The target is a DUF192 domain-containing protein from Actinomycetota.

Target sequence: MNMSNVVEFKTGWLVCQAKVLSSLNIADTPAARRRGLIGQTEIETPLLIDSCKWIHTFGVKCALDVAYLDEKMQVIKVQQIKPLRVAMPVFGASHVLEASAGTFENWGLVIGHTLEARRT

Starting nanobody binder, numbered sequentially along the chain: QLQLVESGGGLVQPGGSLRLSCAASGFTFSDSAFAWVRQPHGKGLEYIATILKDWSQKYYSDSVKGRFTISRDNAKNTLYLQMNSLKPEDTAMYYCARLEFSIQNISYYKGQGTQVTVSS

The two are predicted to dock like this:
């Protein structure tokens, strides 16, 4: 049985200050943005959600590091969020980056950094 | 057509109380989550509170926690915000919003607002 209704993310590389931080999944369609990280117990590849400023973690099974990015891909807020939560919106955000909890600390990611998603 | 109409705003002295109402139509009220947001004059939107459809889950910003209470009456298709211990910094246009949950993304539709002014 071919389940052609599985949502696929675009792929790329996450770059900060000319350094590649990670491979990257990109949710840039309505279907991909709706999927998010549902059902994941561990996040192997960070997810960039386009056109997003407000998230929840119902259906997400692990704690997340979350970065809110403005239209220039500059980090304007960072938080860690547990499953089964409704976050506060970040009205200045245009994108949301999600990764396993602890990932941003390992990268040294802070507010003010400008990220780039290099699509493949 | 979806319609949200806020009411109950006005002028109140510091320390006073107001109850805002949001009359909703054009969708199934009991299936929806709602939020209150506000916009101080000349500033961006500020999150206040969320209530989920089972209304056992309510969320508040730190700036209003303990002073404001979000509630809903599904029989009257009405959302409420009880505001106590009002401060001058609570002066803003107040909006109710219907929330639409995708898997992780939350989008919203807000009404036209009701003005609250806290001044001696």
């Amino acid at each position: 049985m071919n389940m052609s209704n599985v949502v696929e993310f675009k792929t790329g590389w996450l770059v900060c200050q000319a350094k590649v931080l990670s491979s990257l999944n990109i949710a840039d369609t309505p279907a991909a943005r709706r999927r998010g990280l549902i059902g994941q117990t561990e996040i192997e590849t960070p997810l960039l959600i386009d056109s997003c400023k407000w998230i929840h973690t119902f259906g997400v099974k692990c704690a997340l590091d979350v970065a809110y990015l403005d239209e220039k891909m500059q980090v304007i807020k960072v938080q860690q969020i547990k499953p089964l939560r409704v976050a506060m919106p970040v009205f200045g955000a245009s994108h949301v980056l999600e990764a396993s909890a602890g990932t941003f600390e390992n990268w040294g990611l802070v507010i003010g950094h400008t990220l780039e998603a290099r699509r493949t | 057509q979806l319609q949200l109409v806020e009411s109950g705003g006005g002028l109140v002295q510091p320390g006073g109380s107001l109850r805002l109402s949001c009359a909703a139509s054009g969708f199934t009220f009991s299936d929806s989550a709602f939020a209150w947001v506000r916009q101080p004059h000349g500033k961006g939107l500020e999150y206040i509170a969320t209530i989920l459809k089972d209304w056992s889950q309510k969320y508040y910003s730190d700036s209003v926690k303990g002073r404001f209470t979000i509630s809903r009456d599904n029989a009257k298709n009405t959302l409420y915000l009880q505001m106590n211990s009002l401060k001058p910094e609570d002066t803003a246009m107040y909006y109710c919003a219907r929330l639409e949950f995708s898997i992780q993304n939350i989008s919203y539709y807000k009404g036209q607002g009701t003005q609250v002014t806290v001044s001696s």

All structures and effects described here are computed predictions, unverified by measurement.

## Step 1: Ile106→Asp

Q: The binder's Ile106 lies against the target's Trp54, Ile55 and His56 and shares a backbone hydrogen bond with Trp54. What does Ile106→Asp do?

A: It is predicted to impair binding severely, and no reliable pose emerges. Burying a charge among these side chains is probably costly. Ile106 stays.

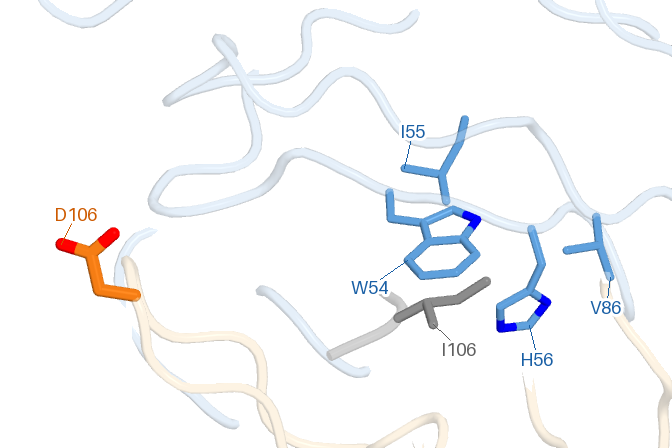
Ile106→Asp overlaid on the earlier pose, with the old side chain gray, the new one orange, and target Trp54, Ile55 and His56 blue. Dashes in these pictures mark polar contacts in a single prediction; the text goes by what most predictions agree on, which may be fewer bonds.

## Step 2: Phe101→Ser

Q: The binder's Phe101 rests on target His56 and Val86. How does serine compare?

A: The replacement is predicted to be strongly deleterious. The binder cannot be placed with confidence, perhaps because serine leaves the ring's space empty. Phe101 stays.

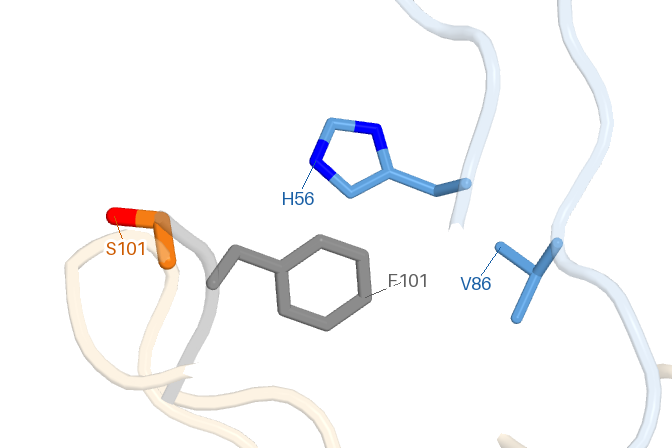
Phe101→Ser overlaid on the earlier pose, beside target His56 and Val86.

## Step 3: Leu52→Trp

Q: The binder's Leu52 meets target Phe58 and Val86. What happens with tryptophan?

A: Binding is predicted to be impaired, so leucine remains. The pose is uncertain, but the double ring may be too bulky for this patch.

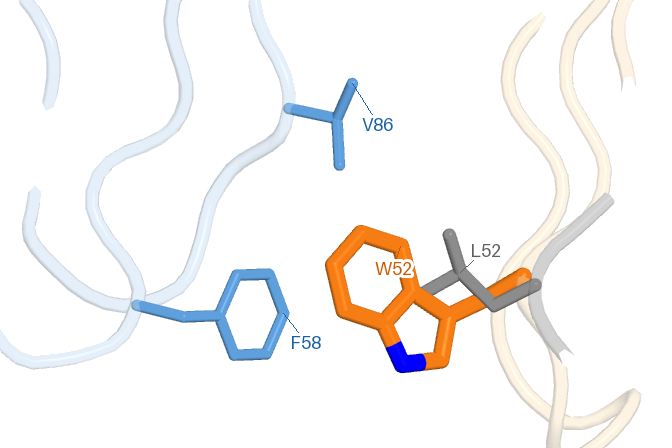
Leu52→Trp beside target Phe58 and Val86.

## Step 4: Ile103→Leu

Q: The binder's Ile103 touches target Arg34, Arg35 and Ile38, while its backbone hydrogen-bonds to Arg34 and His56. What does Ile103→Leu change?

A: It is predicted to improve binding and joins the baseline, the best design so far. Leucine gives up the Ile38 contact and the Arg34 backbone bond, but the binder's Gln104 takes over both. The binder's Tyr59 also gains a hydrogen bond to the backbone of target Val86. Moving the side-chain branch away from the backbone may let the loop settle.

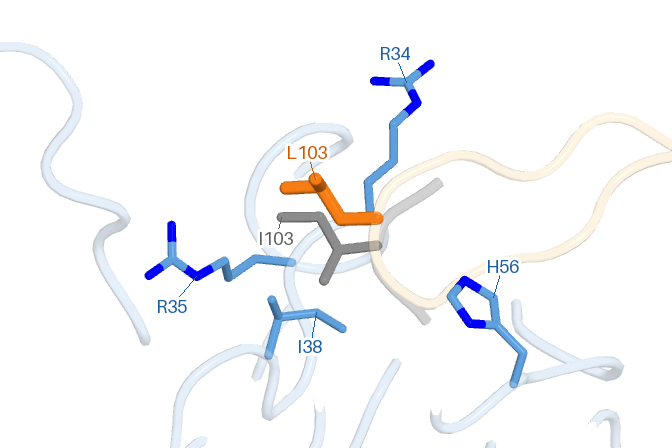
Ile103→Leu among target Arg34, Arg35, Ile38 and His56.

## Step 5: Ser102→Pro

Q: The binder's Ser102 now sits against target Arg34. How does proline fare?

A: Proline is predicted to be deleterious and is dropped. It touches both Arg34 and Arg35, but the pose shifts: despite some new contacts, the binder's Val37 and Leu45 leave target Phe91, and its Tyr47 leaves target Trp54. Proline's rigid backbone may force this rearrangement.

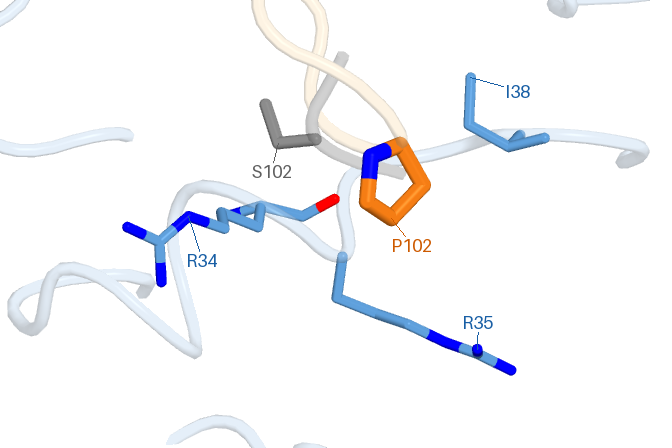
Ser102→Pro near target Arg34, Arg35 and Ile38, with the old binder overlaid on the new pose.

## Step 6: Leu99→Ile

Q: The binder's Leu99 contacts target Trp54. What about its isomer, isoleucine?

A: Leu99→Ile is predicted to impair binding. The Trp54 contact survives, but the binder's Tyr59 loses its hydrogen bond to target Val86, suggesting an indirect effect of the altered shape. Leu99 stays.

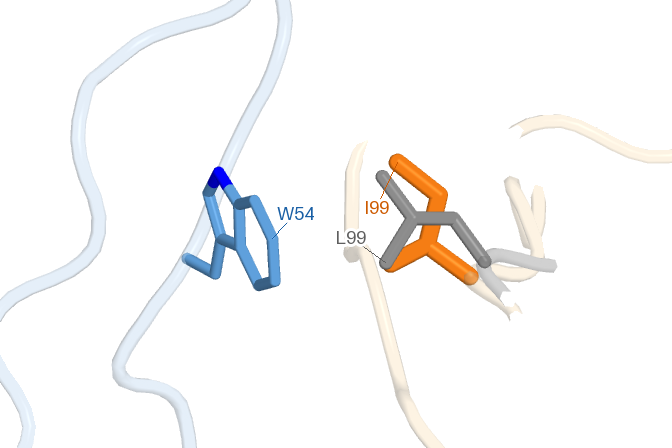
Leu99→Ile beside target Trp54.

## Step 7: Tyr108→Trp

Q: The binder's Tyr108 lies against target Trp54 and Phe91. What does tryptophan do here?

A: It is predicted to be roughly neutral, so the baseline keeps tyrosine. Both contacts persist, although the binder's Gln104 loses a hydrogen bond to the backbone of target His56. Either ring seems able to cover this aromatic patch.

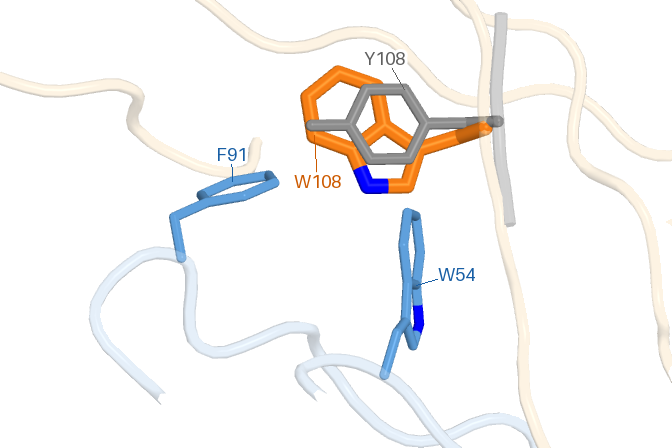
Tyr108→Trp beside target Trp54 and Phe91.

## Step 8: Leu103→Gly

Q: The binder's Leu103 touches target Arg34 and Arg35, and its backbone bonds to His56. What if Leu103→Gly removes the side chain?

A: This is predicted to be beneficial, and Gly103 enters the baseline. Only the backbone bond to His56 remains, and the binder's Gln104 loses contact with target Gly36. The contacts do not explain the gain; glycine may allow a less strained loop.

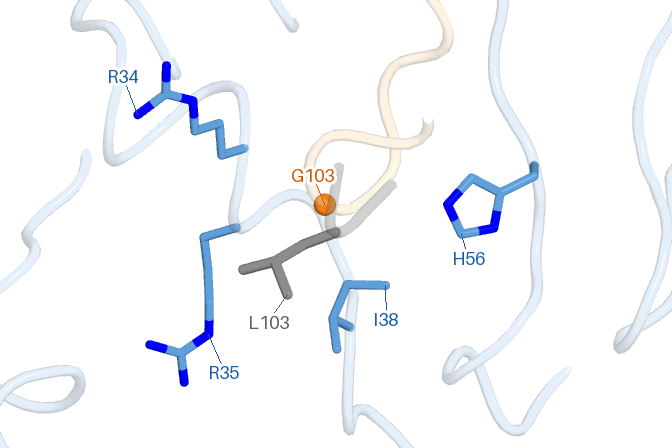
Leu103→Gly among target Arg34, Arg35, Ile38 and His56.

## Step 9: Tyr108→Ser

Q: The binder's Tyr108 still covers target Trp54 and Phe91. What follows from replacing it with serine?

A: Binding is predicted to be impaired. Serine loses Phe91 and only grazes Trp54. Together with the tryptophan result, this suggests that a broad ring matters here. Tyr108 stays.

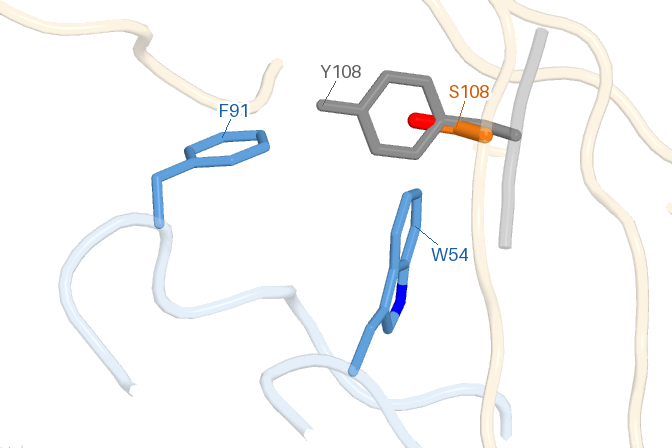
Tyr108→Ser beside target Trp54 and Phe91.

## Step 10: Leu52→Tyr

Q: How does tyrosine fare in place of the binder's Leu52, which touches target Phe58 and Val86?

A: It is predicted to impair binding greatly, so leucine stays. Tyrosine keeps only Val86, which the binder's Tyr59 and Phe101 no longer reach. The binder's Gln104 and Asn105 gain contacts, but Gln104 loses its backbone bond to target Arg34. As with tryptophan, a large ring probably crowds the site.

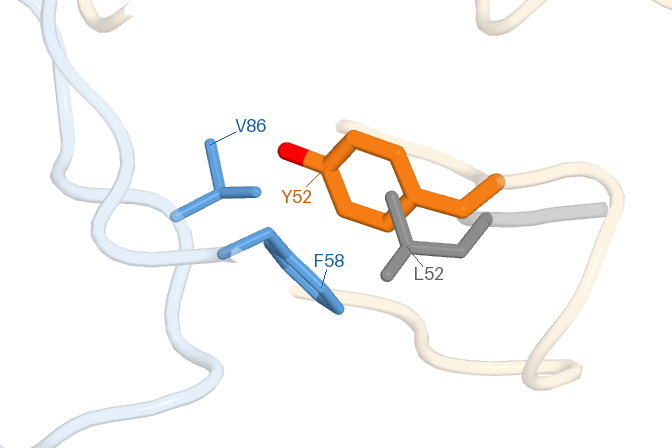
Leu52→Tyr beside target Phe58 and Val86.

## Step 11: Gly103→Gln

Q: The binder's Gly103 makes just a backbone hydrogen bond to target His56. What does Gly103→Gln do?

A: It is predicted to be deleterious, even though glutamine keeps that bond, touches target Arg34 and Arg35, and hydrogen-bonds to the Arg35 backbone. Backbone freedom seems to count for more here than side-chain contacts. Gly103 remains.

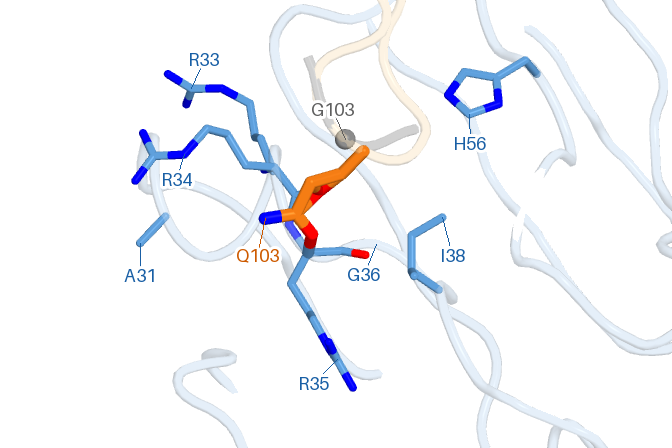
Gly103→Gln among target Arg34, Arg35, Ile38 and His56.

## Step 12: Ile106→Tyr

Q: The binder's Ile106 nestles against target Trp54, Ile55 and His56. How does tyrosine compare?

A: Tyrosine is predicted to be highly deleterious, leaving no dependable pose. Taken with aspartate, this suggests a site suited to a compact, nonpolar side chain. The baseline is unchanged.

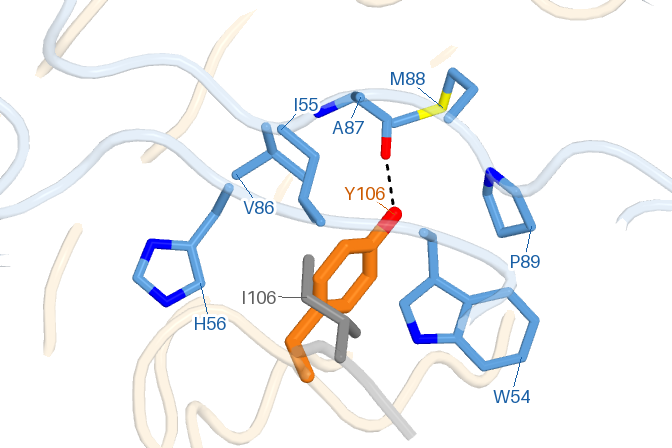
Ile106→Tyr among target Trp54, Ile55, His56 and Val86.

## Step 13: Asn105→Gln

Q: The binder's Asn105 only brushes target Cys52, Trp54 and His56. What happens with the longer glutamine?

A: Asn105→Gln is predicted to improve binding and is carried forward. Glutamine contacts target Arg33 and Cys52 and hydrogen-bonds to the Ser51 backbone. The extra carbon probably brings its amide within reach.

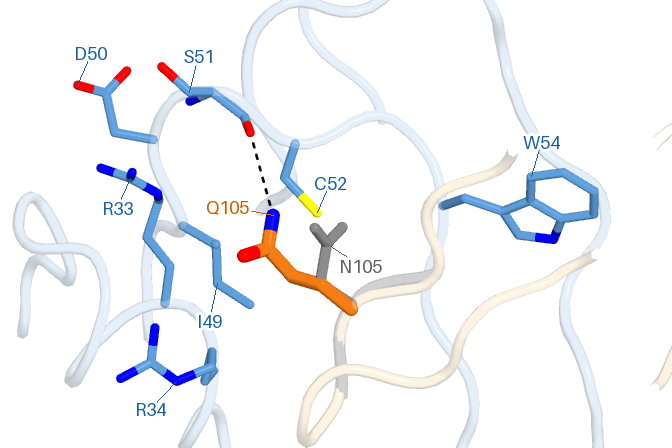
Asn105→Gln near target Arg33, Ser51, Cys52 and Trp54.

## Step 14: Gln104→Ala

Q: The binder's Gln104 shares backbone bonds with target Arg34 and His56 and touches Gly36 and Ile38. Its side chain hydrogen-bonds to Glu98 and the backbones of Leu37 and His56. What does Gln104→Ala do?

A: Binding is predicted to be sharply impaired. Alanine retains the main-chain bonds and the Ile38 contact, but the amide's network disappears, which is the likely cause. The binder's Ser102 also leaves target Arg34. Gln104 stays.

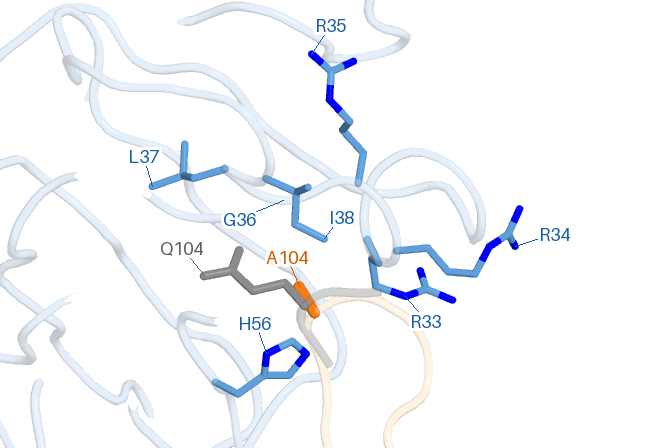
Gln104→Ala among target Arg34, Gly36, Leu37, Ile38 and His56.

## Step 15: Phe101→Asn

Q: What if asparagine replaces the binder's Phe101 against target His56 and Val86?

A: The replacement is predicted to be severely deleterious, and no trustworthy pose results. Like serine, asparagine is probably too small and polar to stand in for the ring. Phe101 remains.

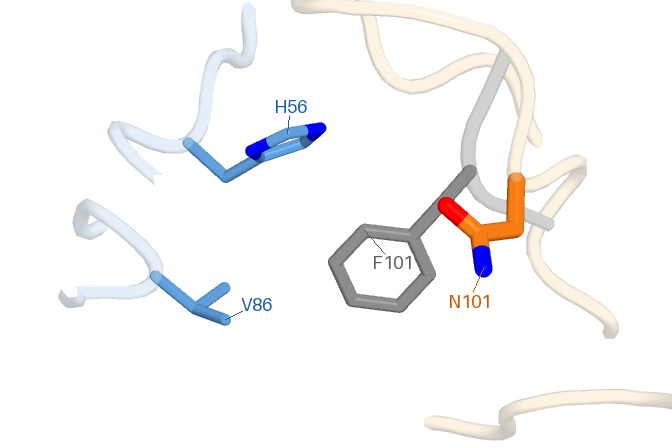
Phe101→Asn beside target His56 and Val86.

## Step 16: Gln105→Gly

Q: The binder's Gln105 touches target Arg33 and Cys52 and bonds to the Ser51 backbone. How does glycine fare?

A: It is predicted to impair binding greatly, so Gln105 stays. Glycine merely skims target Trp54 and His56, while the binder's Ser102 and Gln104 lose contact with target Arg34 and Gly36, respectively. Glutamine probably anchors the surrounding loop.

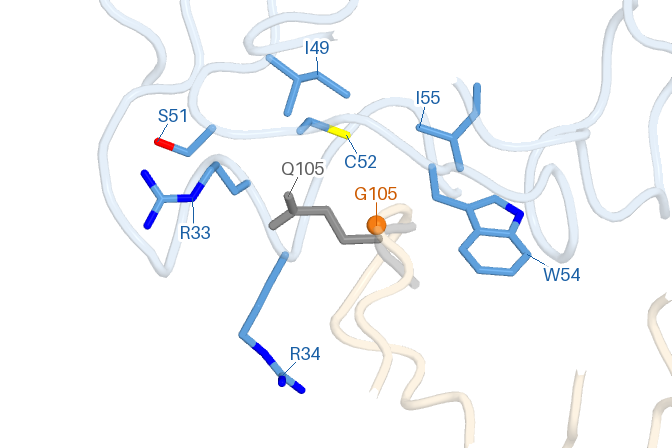
Gln105→Gly near target Arg33, Ser51, Cys52 and Trp54.

## What the predictions favor

The best design carries Gly103 and Gln105 in place of the starting Ile103 and Asn105. It is predicted to bind far better than the start, with moderate confidence in the modelled interface.

Final sequence: QLQLVESGGGLVQPGGSLRLSCAASGFTFSDSAFAWVRQPHGKGLEYIATILKDWSQKYYSDSVKGRFTISRDNAKNTLYLQMNSLKPEDTAMYYCARLEFSGQQISYYKGQGTQVTVSS

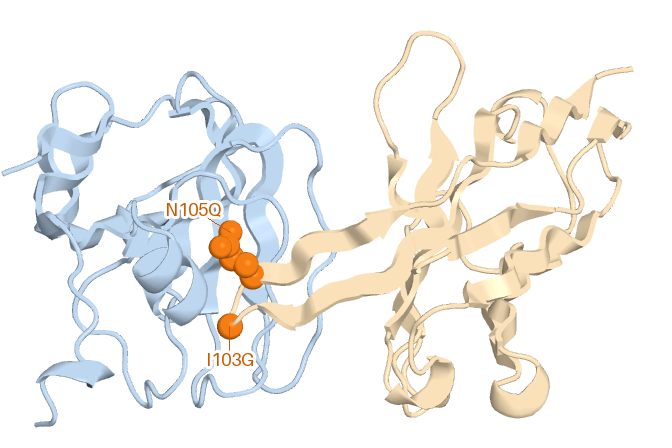
The final complex, with the target pale blue, the binder pale orange, and the replacements Ile103→Gly and Asn105→Gln as orange spheres.

The predictions favor a binder loop that hydrogen-bonds along the target's backbone at Arg34, Trp54 and His56. Within that loop, they favor flexible glycine at 103, glutamine at 104 for its hydrogen-bond network, glutamine at 105 to reach target Ser51, and compact, nonpolar isoleucine at 106.

Around the loop, they favor well-fitted hydrophobic side chains: the binder's Phe101 on target His56 and Val86, its Leu52 on Phe58 and Val86, its Leu99 on Trp54, and tyrosine or tryptophan at 108 on Trp54 and Phe91. The binder's Val37, Leu45, Tyr47 and Tyr59 also contact the target but are untested.

The predictions disfavor small polar residues at binder positions 101 and 108, large rings at 52 and 106, aspartate at 106, proline at 102, isoleucine at 99, and shortening either glutamine. Added contacts alone do not ensure better predicted binding, as position 103 shows.